# Designing a minibinder against a fish lipid-recognition domain

The target was an MD-2-related lipid-recognition domain-containing protein from the carp family, Cyprinidae, possibly just one domain of the full protein. Its binding site spanned β-strands and neighboring loops, mixing hydrophobic side chains with polar and charged ones.

Target sequence: MLQTDVPMRSPILINIGSRLPLPLEKDTSMEPEPLKKRRSHDQTNLVQSQNPQWPLHTVCDTEKITVTYRSCDLLQDVGFTFLPCPERLTDLIKIRLALILRQPIDELYSSYELWLHGRSIPLLNQDEPLCLPHFPRFKFCGSRRGEIITVESSFKSNIHILLKANFDLKLRATNQDGFLIACVNATLSFH

Starting binder, 89 residues in three helices: NKKKKEKEKKIFMEYAKKIEKELEETVREIFKEKGKSEEEIEEAVKYLKELLKEMAEQIAEKMKNLAEAMLAVPIIKILLVIEAAQLAA

Predicted structure:
Amino acid sequence: MLQTDVPMRSPILINIGSRLPLPLEKDTSMEPEPLKKRRSHDQTNLVQSQNPQWPLHTVCDTEKITVTYRSCDLLQDVGFTFLPCPERLTDLIKIRLALILRQPIDELYSSYELWLHGRSIPLLNQDEPLCLPHFPRFKFCGSRRGEIITVESSFKSNIHILLKANFDLKLRATNQDGFLIACVNATLSFH
Amino acid sequence: NKKKKEKEKKIFMEYAKKIEKELEETVREIFKEKGKSEEEIEEAVKYLKELLKEMAEQIAEKMKNLAEAMLAVPIIKILLVIEAAQLAA
Repeated sequence: MLQTDVPMRSPILINIGSRLPLPLEKDTSMEPEPLKKRRSHDQTNLVQSQNPQWPLHTVCDTEKITVTYRSCDLLQDVGFTFLPCPERLTDLIKIRLALILRQPIDELYSSYELWLHGRSIPLLNQDEPLCLPHFPRFKFCGSRRGEIITVESSFKSNIHILLKANFDLKLRATNQDGFLIACVNATLSFH
Repeated sequence: NKKKKEKEKKIFMEYAKKIEKELEETVREIFKEKGKSEEEIEEAVKYLKELLKEMAEQIAEKMKNLAEAMLAVPIIKILLVIEAAQLAA
């Protein structure tokens, strides 16, 4: 029905400033350096240190909620913020995701999985195309290698968290050739 | 501009109704898995659908464009499913 379904003009400006020491400056990205330089005696280290992971980032850590995430993309970390960190989920919440584009995205396909700890199937498993050849939804669709992609959204939540529970959220996005564009594993812990 | 904005709000609200239906199906599945009664299921569905409607109306009123509003929908869905799982516990 709608021919101009979604014009591509996302205002992506988030000045969170404090996000990163991890400015995508490779330092954080690749050096298990602390582990290697000493070699003082490290057979143990040698055997177990071959799978460096991106740092676990803490986005929220309050009496009511802890939110952490880690990139599951072997090639890059990802910037993610969740502001303000809610003590009340009735406040306006801003979410921002930032990454460097390593492959073009003429098409982009996302999937989301939400898991409750202890359950053998996901609570939610959703696939959603974000960029299509004839129906790009966002301004970043069609972006090229090397560009920085920032995705921002905001909304007001009316949710009341009542009980302790732990959830895992898995986000993945792949391009037209099946290359991984973004991969994020997050944990939401309600106390 | 005003016509476009009104049209986009309408499209968003129609999308929110679709998500409402999906949410109901998910909530019923979660509660059935936990052995909840039909009465408990209906009560939870009613509550969560009211939450969805409230959040969607707020987004539609304040949205700058349809793309931004549509990005919020997966996040809302995740939050409401989290709420459903907590209610069923």

All structures and binding outcomes here were predicted by computer, and none was measured. A script made each variant by mutating the running best, initially the starting binder. Mutations always refer to the binder and came in pairs, so neither partner could take sole credit or blame.

## Helix 3 and its neighbor, helix 2

The first variant was p.Lys77Ala + p.Glu83Asp. Lys77 had rested on target Leu124 and hydrogen-bonded to target Gln126, while Glu83 lay against target Ile159. The pair was expected to hurt. The binder adopted a different pose, with Ala77 on target Ile159 and Asp83 bonding to the backbone of target Ile12 and Leu13, near the like-charged Glu128. The lysine may have helped fix the original orientation.

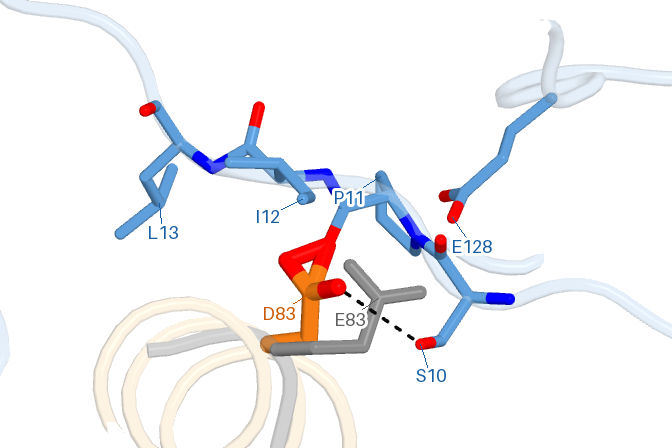
p.Glu83Asp near target Pro11, Ile12, Leu13 and Glu128, with the old binder laid onto the new pose; the old side chain is gray, the new one orange and target residues blue. In every panel, a dashed line is a polar contact in that particular model; some don't hold up in repeat predictions, and the text doesn't count them.

In p.Leu51Ile + p.Leu87Met, the first leucine had contacted target Asn158 and the second only grazed target Leu162. This was predicted to be neutral, and the starting binder stayed. Ile51 kept its partner, Met87 found no lasting one, and some contacts elsewhere faded. These conservative swaps probably affected only the margins of the interface.

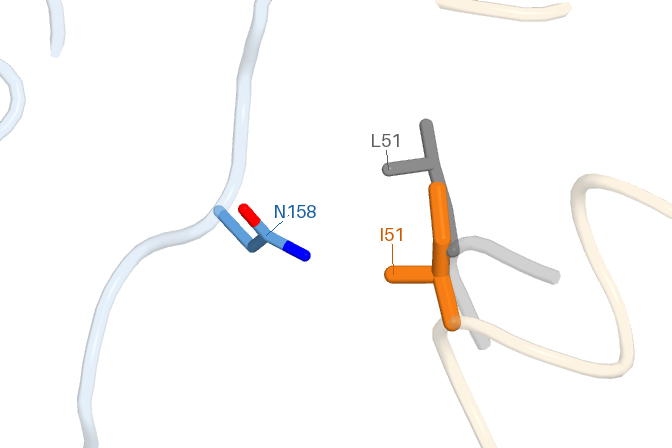
p.Leu51Ile beside target Asn158.

With p.Lys77Ser + p.Leu80Gly, the lysine at target Leu124 and Gln126 changed along with a leucine that lay on target Ile159. Predicted affinity was far lower, and no reliable binding arrangement emerged. Both replacements removed contact surface, and a mid-helix glycine may also have loosened the helix.

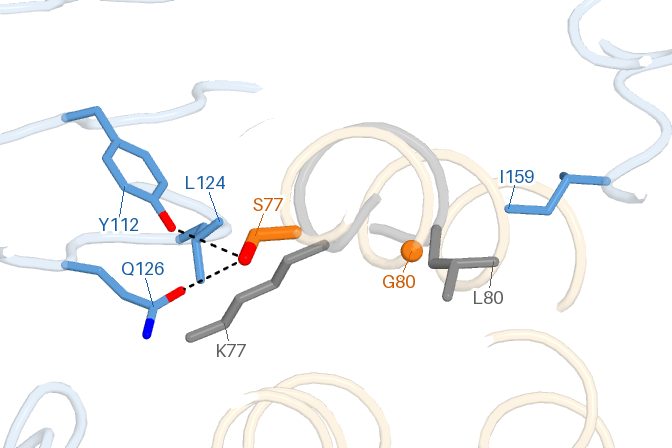
p.Lys77Ser + p.Leu80Gly with target Tyr112, Leu124, Gln126 and Ile159.

## The two ends of helix 3

Next came p.Met63Ile + p.Ala67Gly. Met63, in a binder loop, had no stable target contact, and Ala67 sat against target Phe138. The variant was predicted to be beneficial and became the running best. Ile63 still had no steady partner, Gly67 only brushed target Arg137 and Phe138, and contacts with target Val151, Lys156 and Asn158 were lost elsewhere. The contacts did not explain the gain.

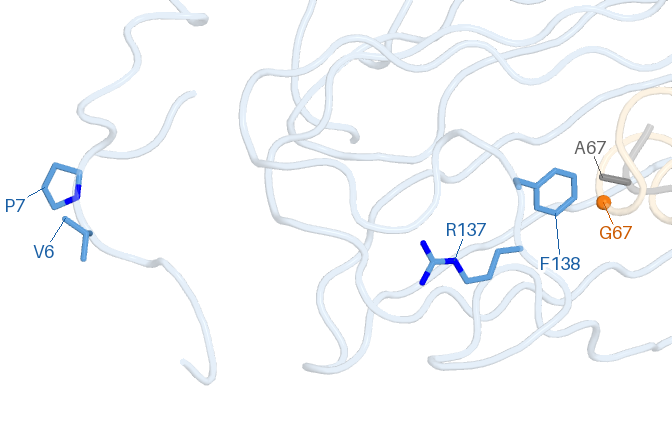
p.Ala67Gly near target Arg137 and Phe138.

The variant p.Glu68Tyr + p.Gln86His altered both ends of the helix. Glu68 had lightly touched target Phe138, Glu152 and Ser153, while Gln86 hydrogen-bonded to the backbone of target Leu162 and Leu163. These mutations were expected to hurt badly. Tyr68 gained contacts along target Thr150 to Ser153, and His86 lay against target Ile161, Leu163 and Phe167 but lacked the glutamine's hydrogen bonds. Extra packing may have been a poor trade for those bonds.

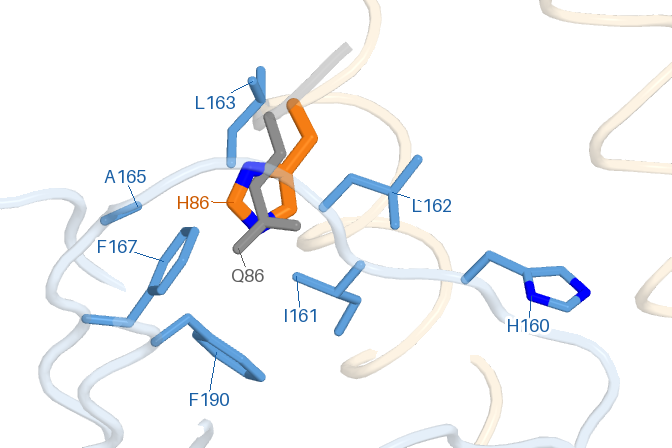
p.Gln86His among target Ile161, Leu162, Leu163 and Phe167.

In p.Leu66Met + p.Ile75Glu, Leu66 had lacked a consistent partner, whereas Ile75 nestled against target Ile95 and Phe155. The pair was predicted to be strongly deleterious, and the complex could not be modelled with confidence. A likely cause was the cost of burying a carboxylate against hydrophobic side chains.

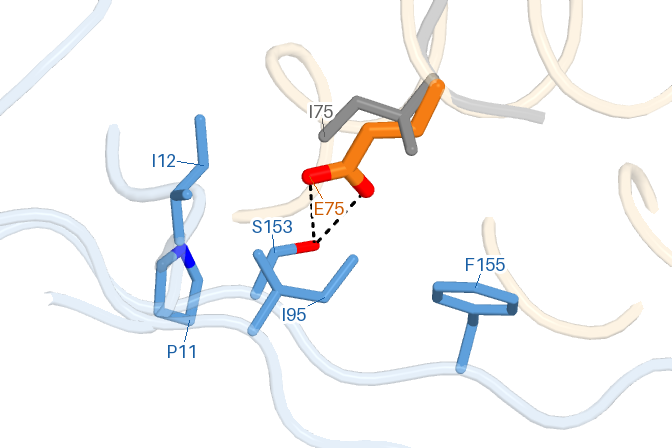
p.Ile75Glu with target Ile95, Ser153 and Phe155.

## The polar rim

The pair p.Glu33His + p.Gln58Ser replaced a glutamate that had formed a salt bridge with target Arg119 and a glutamine that skimmed target Lys156. Predicted affinity was much lower. His33 and Ser58 hardly reached those partners, although helix 2 gained contacts with target Phe155 and Asn158. Losing the salt bridge plausibly outweighed those gains.

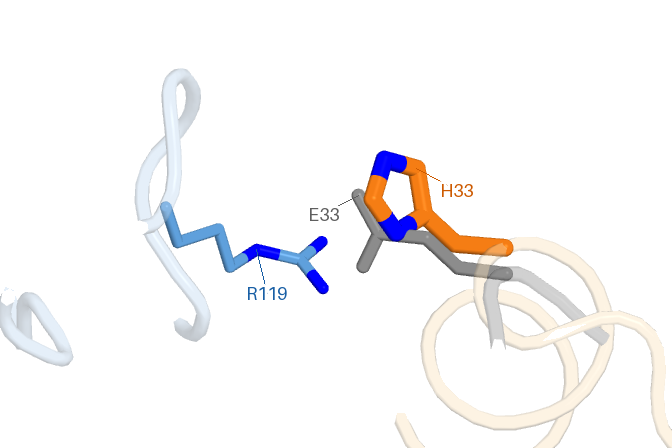
p.Glu33His beside target Arg119.

Before p.Asn65Asp + p.Glu83Lys, Asn65 had just reached target Lys139, and Glu83 leaned on target Ile159. Predicted affinity was higher, making this the running best. Asp65 formed a salt bridge with target Lys139. Lys83 stretched along target Ile159, His160 and Ile161 and hydrogen-bonded to the His160 backbone. Either the charge pairing or lysine's long reach could have helped, and the latter fitted the poorer prediction for the variant with a short aspartate at 83.

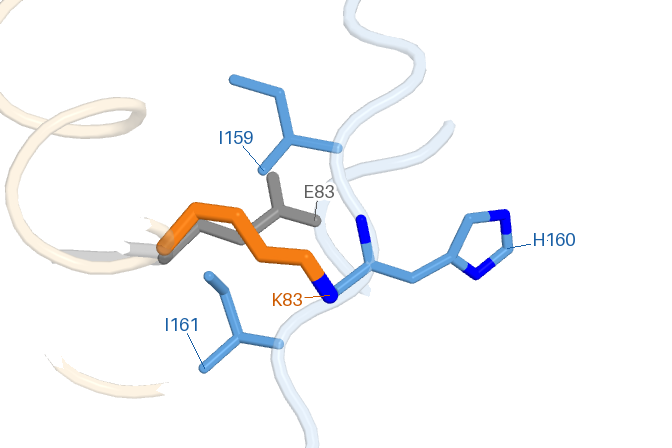
p.Glu83Lys alongside target Ile159, His160 and Ile161.

Then came p.Ile59Thr + p.Lys77Arg. Ile59 had contacted target Phe155, and Lys77 by now hydrogen-bonded to target Tyr112 and Gln126 while resting on Leu124. The change was expected to hurt. Arg77 preserved those interactions, and Thr59 stayed on target Phe155, adding a bond to the target's Lys156 backbone. Elsewhere, helix 2 gained contacts while helix 3 lost packing on target Phe135, Glu152 and Ile159, perhaps reflecting a less snug fit.

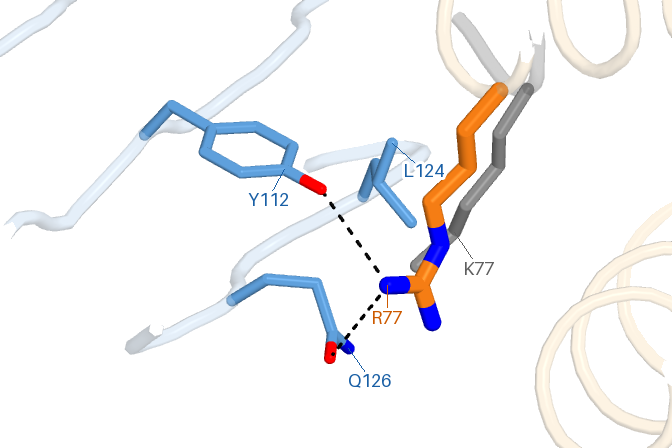
p.Lys77Arg with target Tyr112, Leu124 and Gln126.

For p.Glu33Gln + p.Leu71His, the original contacts were the salt bridge to target Arg119 and the leucine's packing on target Ser153. A deleterious effect was predicted. Gln33 hydrogen-bonded to target Arg119 and touched Ile121, while His71 settled among target Phe138, Phe140 and Val151. Losing the charge at 33 may again have mattered, as may placing a polar ring in hydrophobic surroundings.

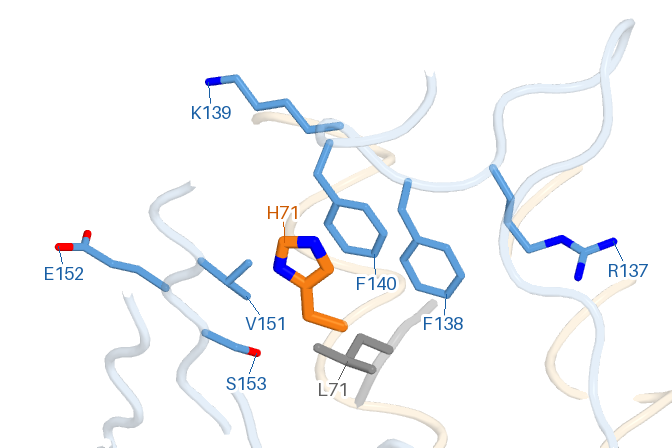
p.Leu71His near target Phe138, Phe140, Val151 and Ser153.

In p.Tyr15Gln + p.Glu68Arg, Tyr15 had lain against target Glu128 and hydrogen-bonded to it. Glu68 sat against the like-charged target Glu152, with its backbone bonded to target Ser153. Predicted affinity was lower. Arg68 kept the backbone bond and made a salt bridge with target Glu152, but Gln15 scarcely touched target Glu128 or Arg137. The better charge match apparently could not offset the tyrosine's lost contacts.

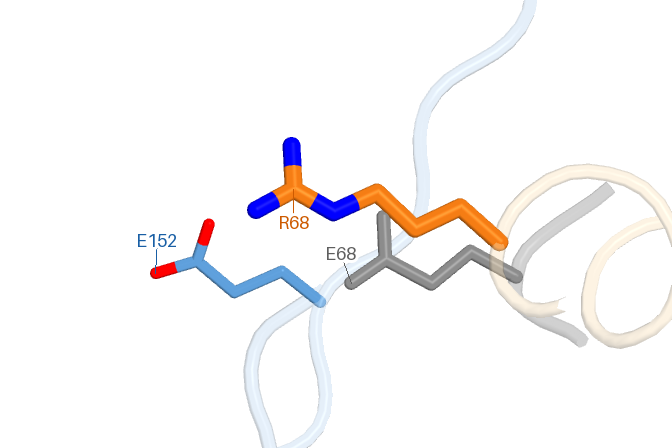
p.Glu68Arg beside target Glu152.

## The inward face of helix 3

The variant p.Ala72Val + p.Gln86Asn changed an alanine that had touched target Phe155 and bonded through its backbone to target Ser153. Gln86 had packed along target Ile161 to Leu163, besides making its hydrogen bonds. The pair was predicted to be highly deleterious. Val72 lost the Ser153 bond, while Asn86 kept its hydrogen bonds but packed only on target Leu163. Valine may have been too bulky, asparagine too short, or both.

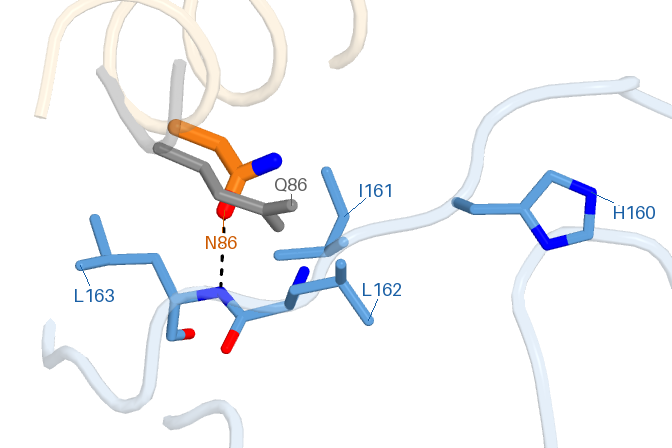
p.Gln86Asn with target His160, Ile161, Leu162 and Leu163.

With p.Ile75Leu + p.Leu79Arg, both original residues had pressed on target Phe155, with Ile75 also reaching target Ile95 and Leu79 reaching target Ile159. This was expected to hurt severely, and no trustworthy pose was found. A charge entering this hydrophobic patch was the likelier problem, though leucine's different shape at 75 could not be ruled out.

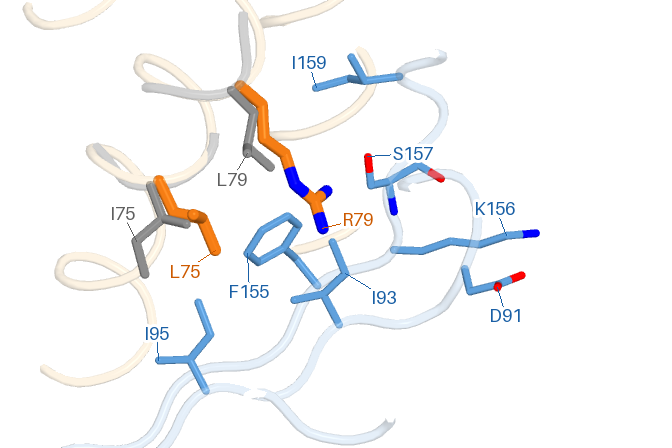
p.Ile75Leu + p.Leu79Arg near target Ile95, Phe155 and Ile159, with the variant laid onto the earlier design's pose.

In p.Ile78Leu + p.Gln86Trp, Ile78 had fitted against target Tyr112, Leu114 and Leu169, while Gln86 held the target's Ile161 to Leu163 loop. Predicted affinity was lower. The binder docked differently, placing Leu78 on target Phe82 and Ile159, and Trp86 among target Ile95, Leu97, Phe138 and Val151. The large indole probably could not fill the glutamine's role in the earlier pose.

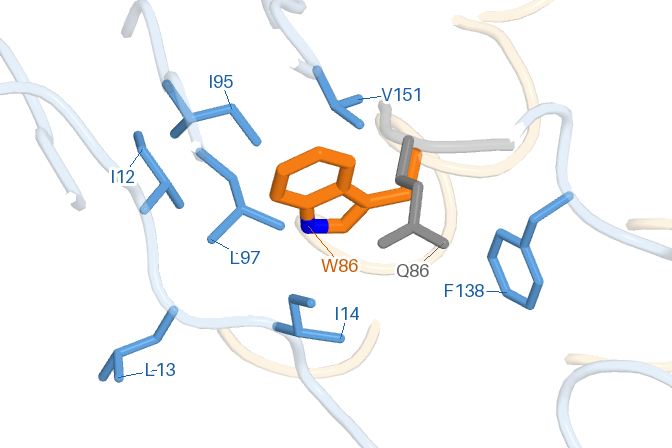
p.Gln86Trp near target Ile95, Leu97, Phe138 and Val151, with the old binder laid onto the new pose.

The pair p.Pro74Arg + p.Ala85Val replaced a proline that had rested on target Tyr112 and an alanine that touched target Phe167. It was expected to help and became the running best. Arg74 lay against target Tyr112, hydrogen-bonded to it and formed a salt bridge with target Glu128. Val85 reached target Leu123, Leu163 and Phe167. Charge pairing, fuller hydrophobic packing and removal of a proline from the helix could each have contributed.

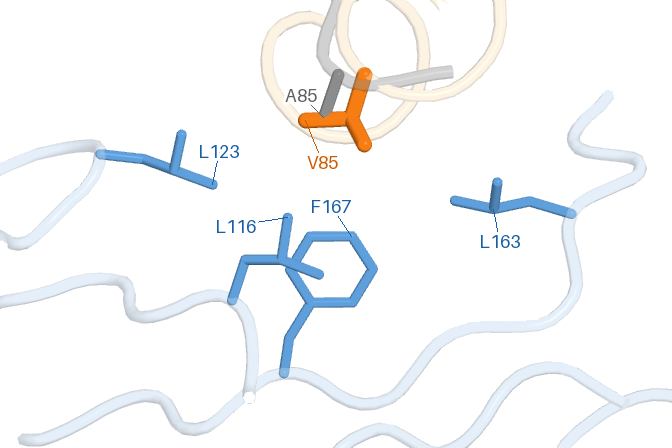
p.Ala85Val among target Leu116, Leu123, Leu163 and Phe167.

## The resulting design

The best design overall carried p.Met63Ile + p.Asn65Asp + p.Ala67Gly + p.Pro74Arg + p.Glu83Lys + p.Ala85Val. Its interface was confidently modelled, and its predicted affinity was far higher than the starting binder's.

Final sequence: NKKKKEKEKKIFMEYAKKIEKELEETVREIFKEKGKSEEEIEEAVKYLKELLKEMAEQIAEKIKDLGEAMLAVRIIKILLVIKAVQLAA

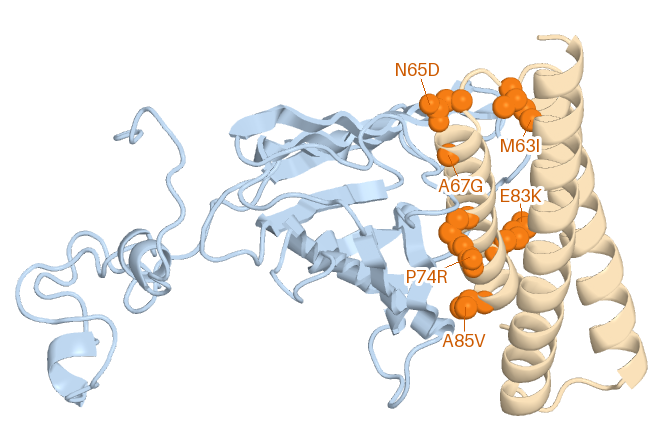
The final complex, with the target in pale blue, the binder in pale orange and side chains that differ from the start as orange spheres.

## What this target wants

The predictions favored a hydrophobic face on helix 3. Binder Ile75 and Leu79 covered target Phe155, Ile78 and Val81 met target Leu114, Leu80 met target Ile159, and Ile82 and Val85 reached target Phe167. At binder positions 67 and 72, the favored design had small residues whose backbones hydrogen-bonded to the target.

Around that face, the predictions favored well-matched polar groups: binder Glu33 for target Arg119, Tyr15 and Arg74 for target Glu128, Lys77 over target Leu124, and Lys83 and Gln86 for the backbone of the target's His160 to Leu163 loop. Binder Asp65 was also retained, though its salt bridge was not a steady feature of the final model.

The predictions disfavored variants that put a charge at binder position 75 or 79, removed the acid at 33, or replaced Lys77 or Gln86, although each verdict included a partner mutation. New contacts alone were a poor guide, since several variants gained them while giving up existing ones and were predicted to bind more weakly.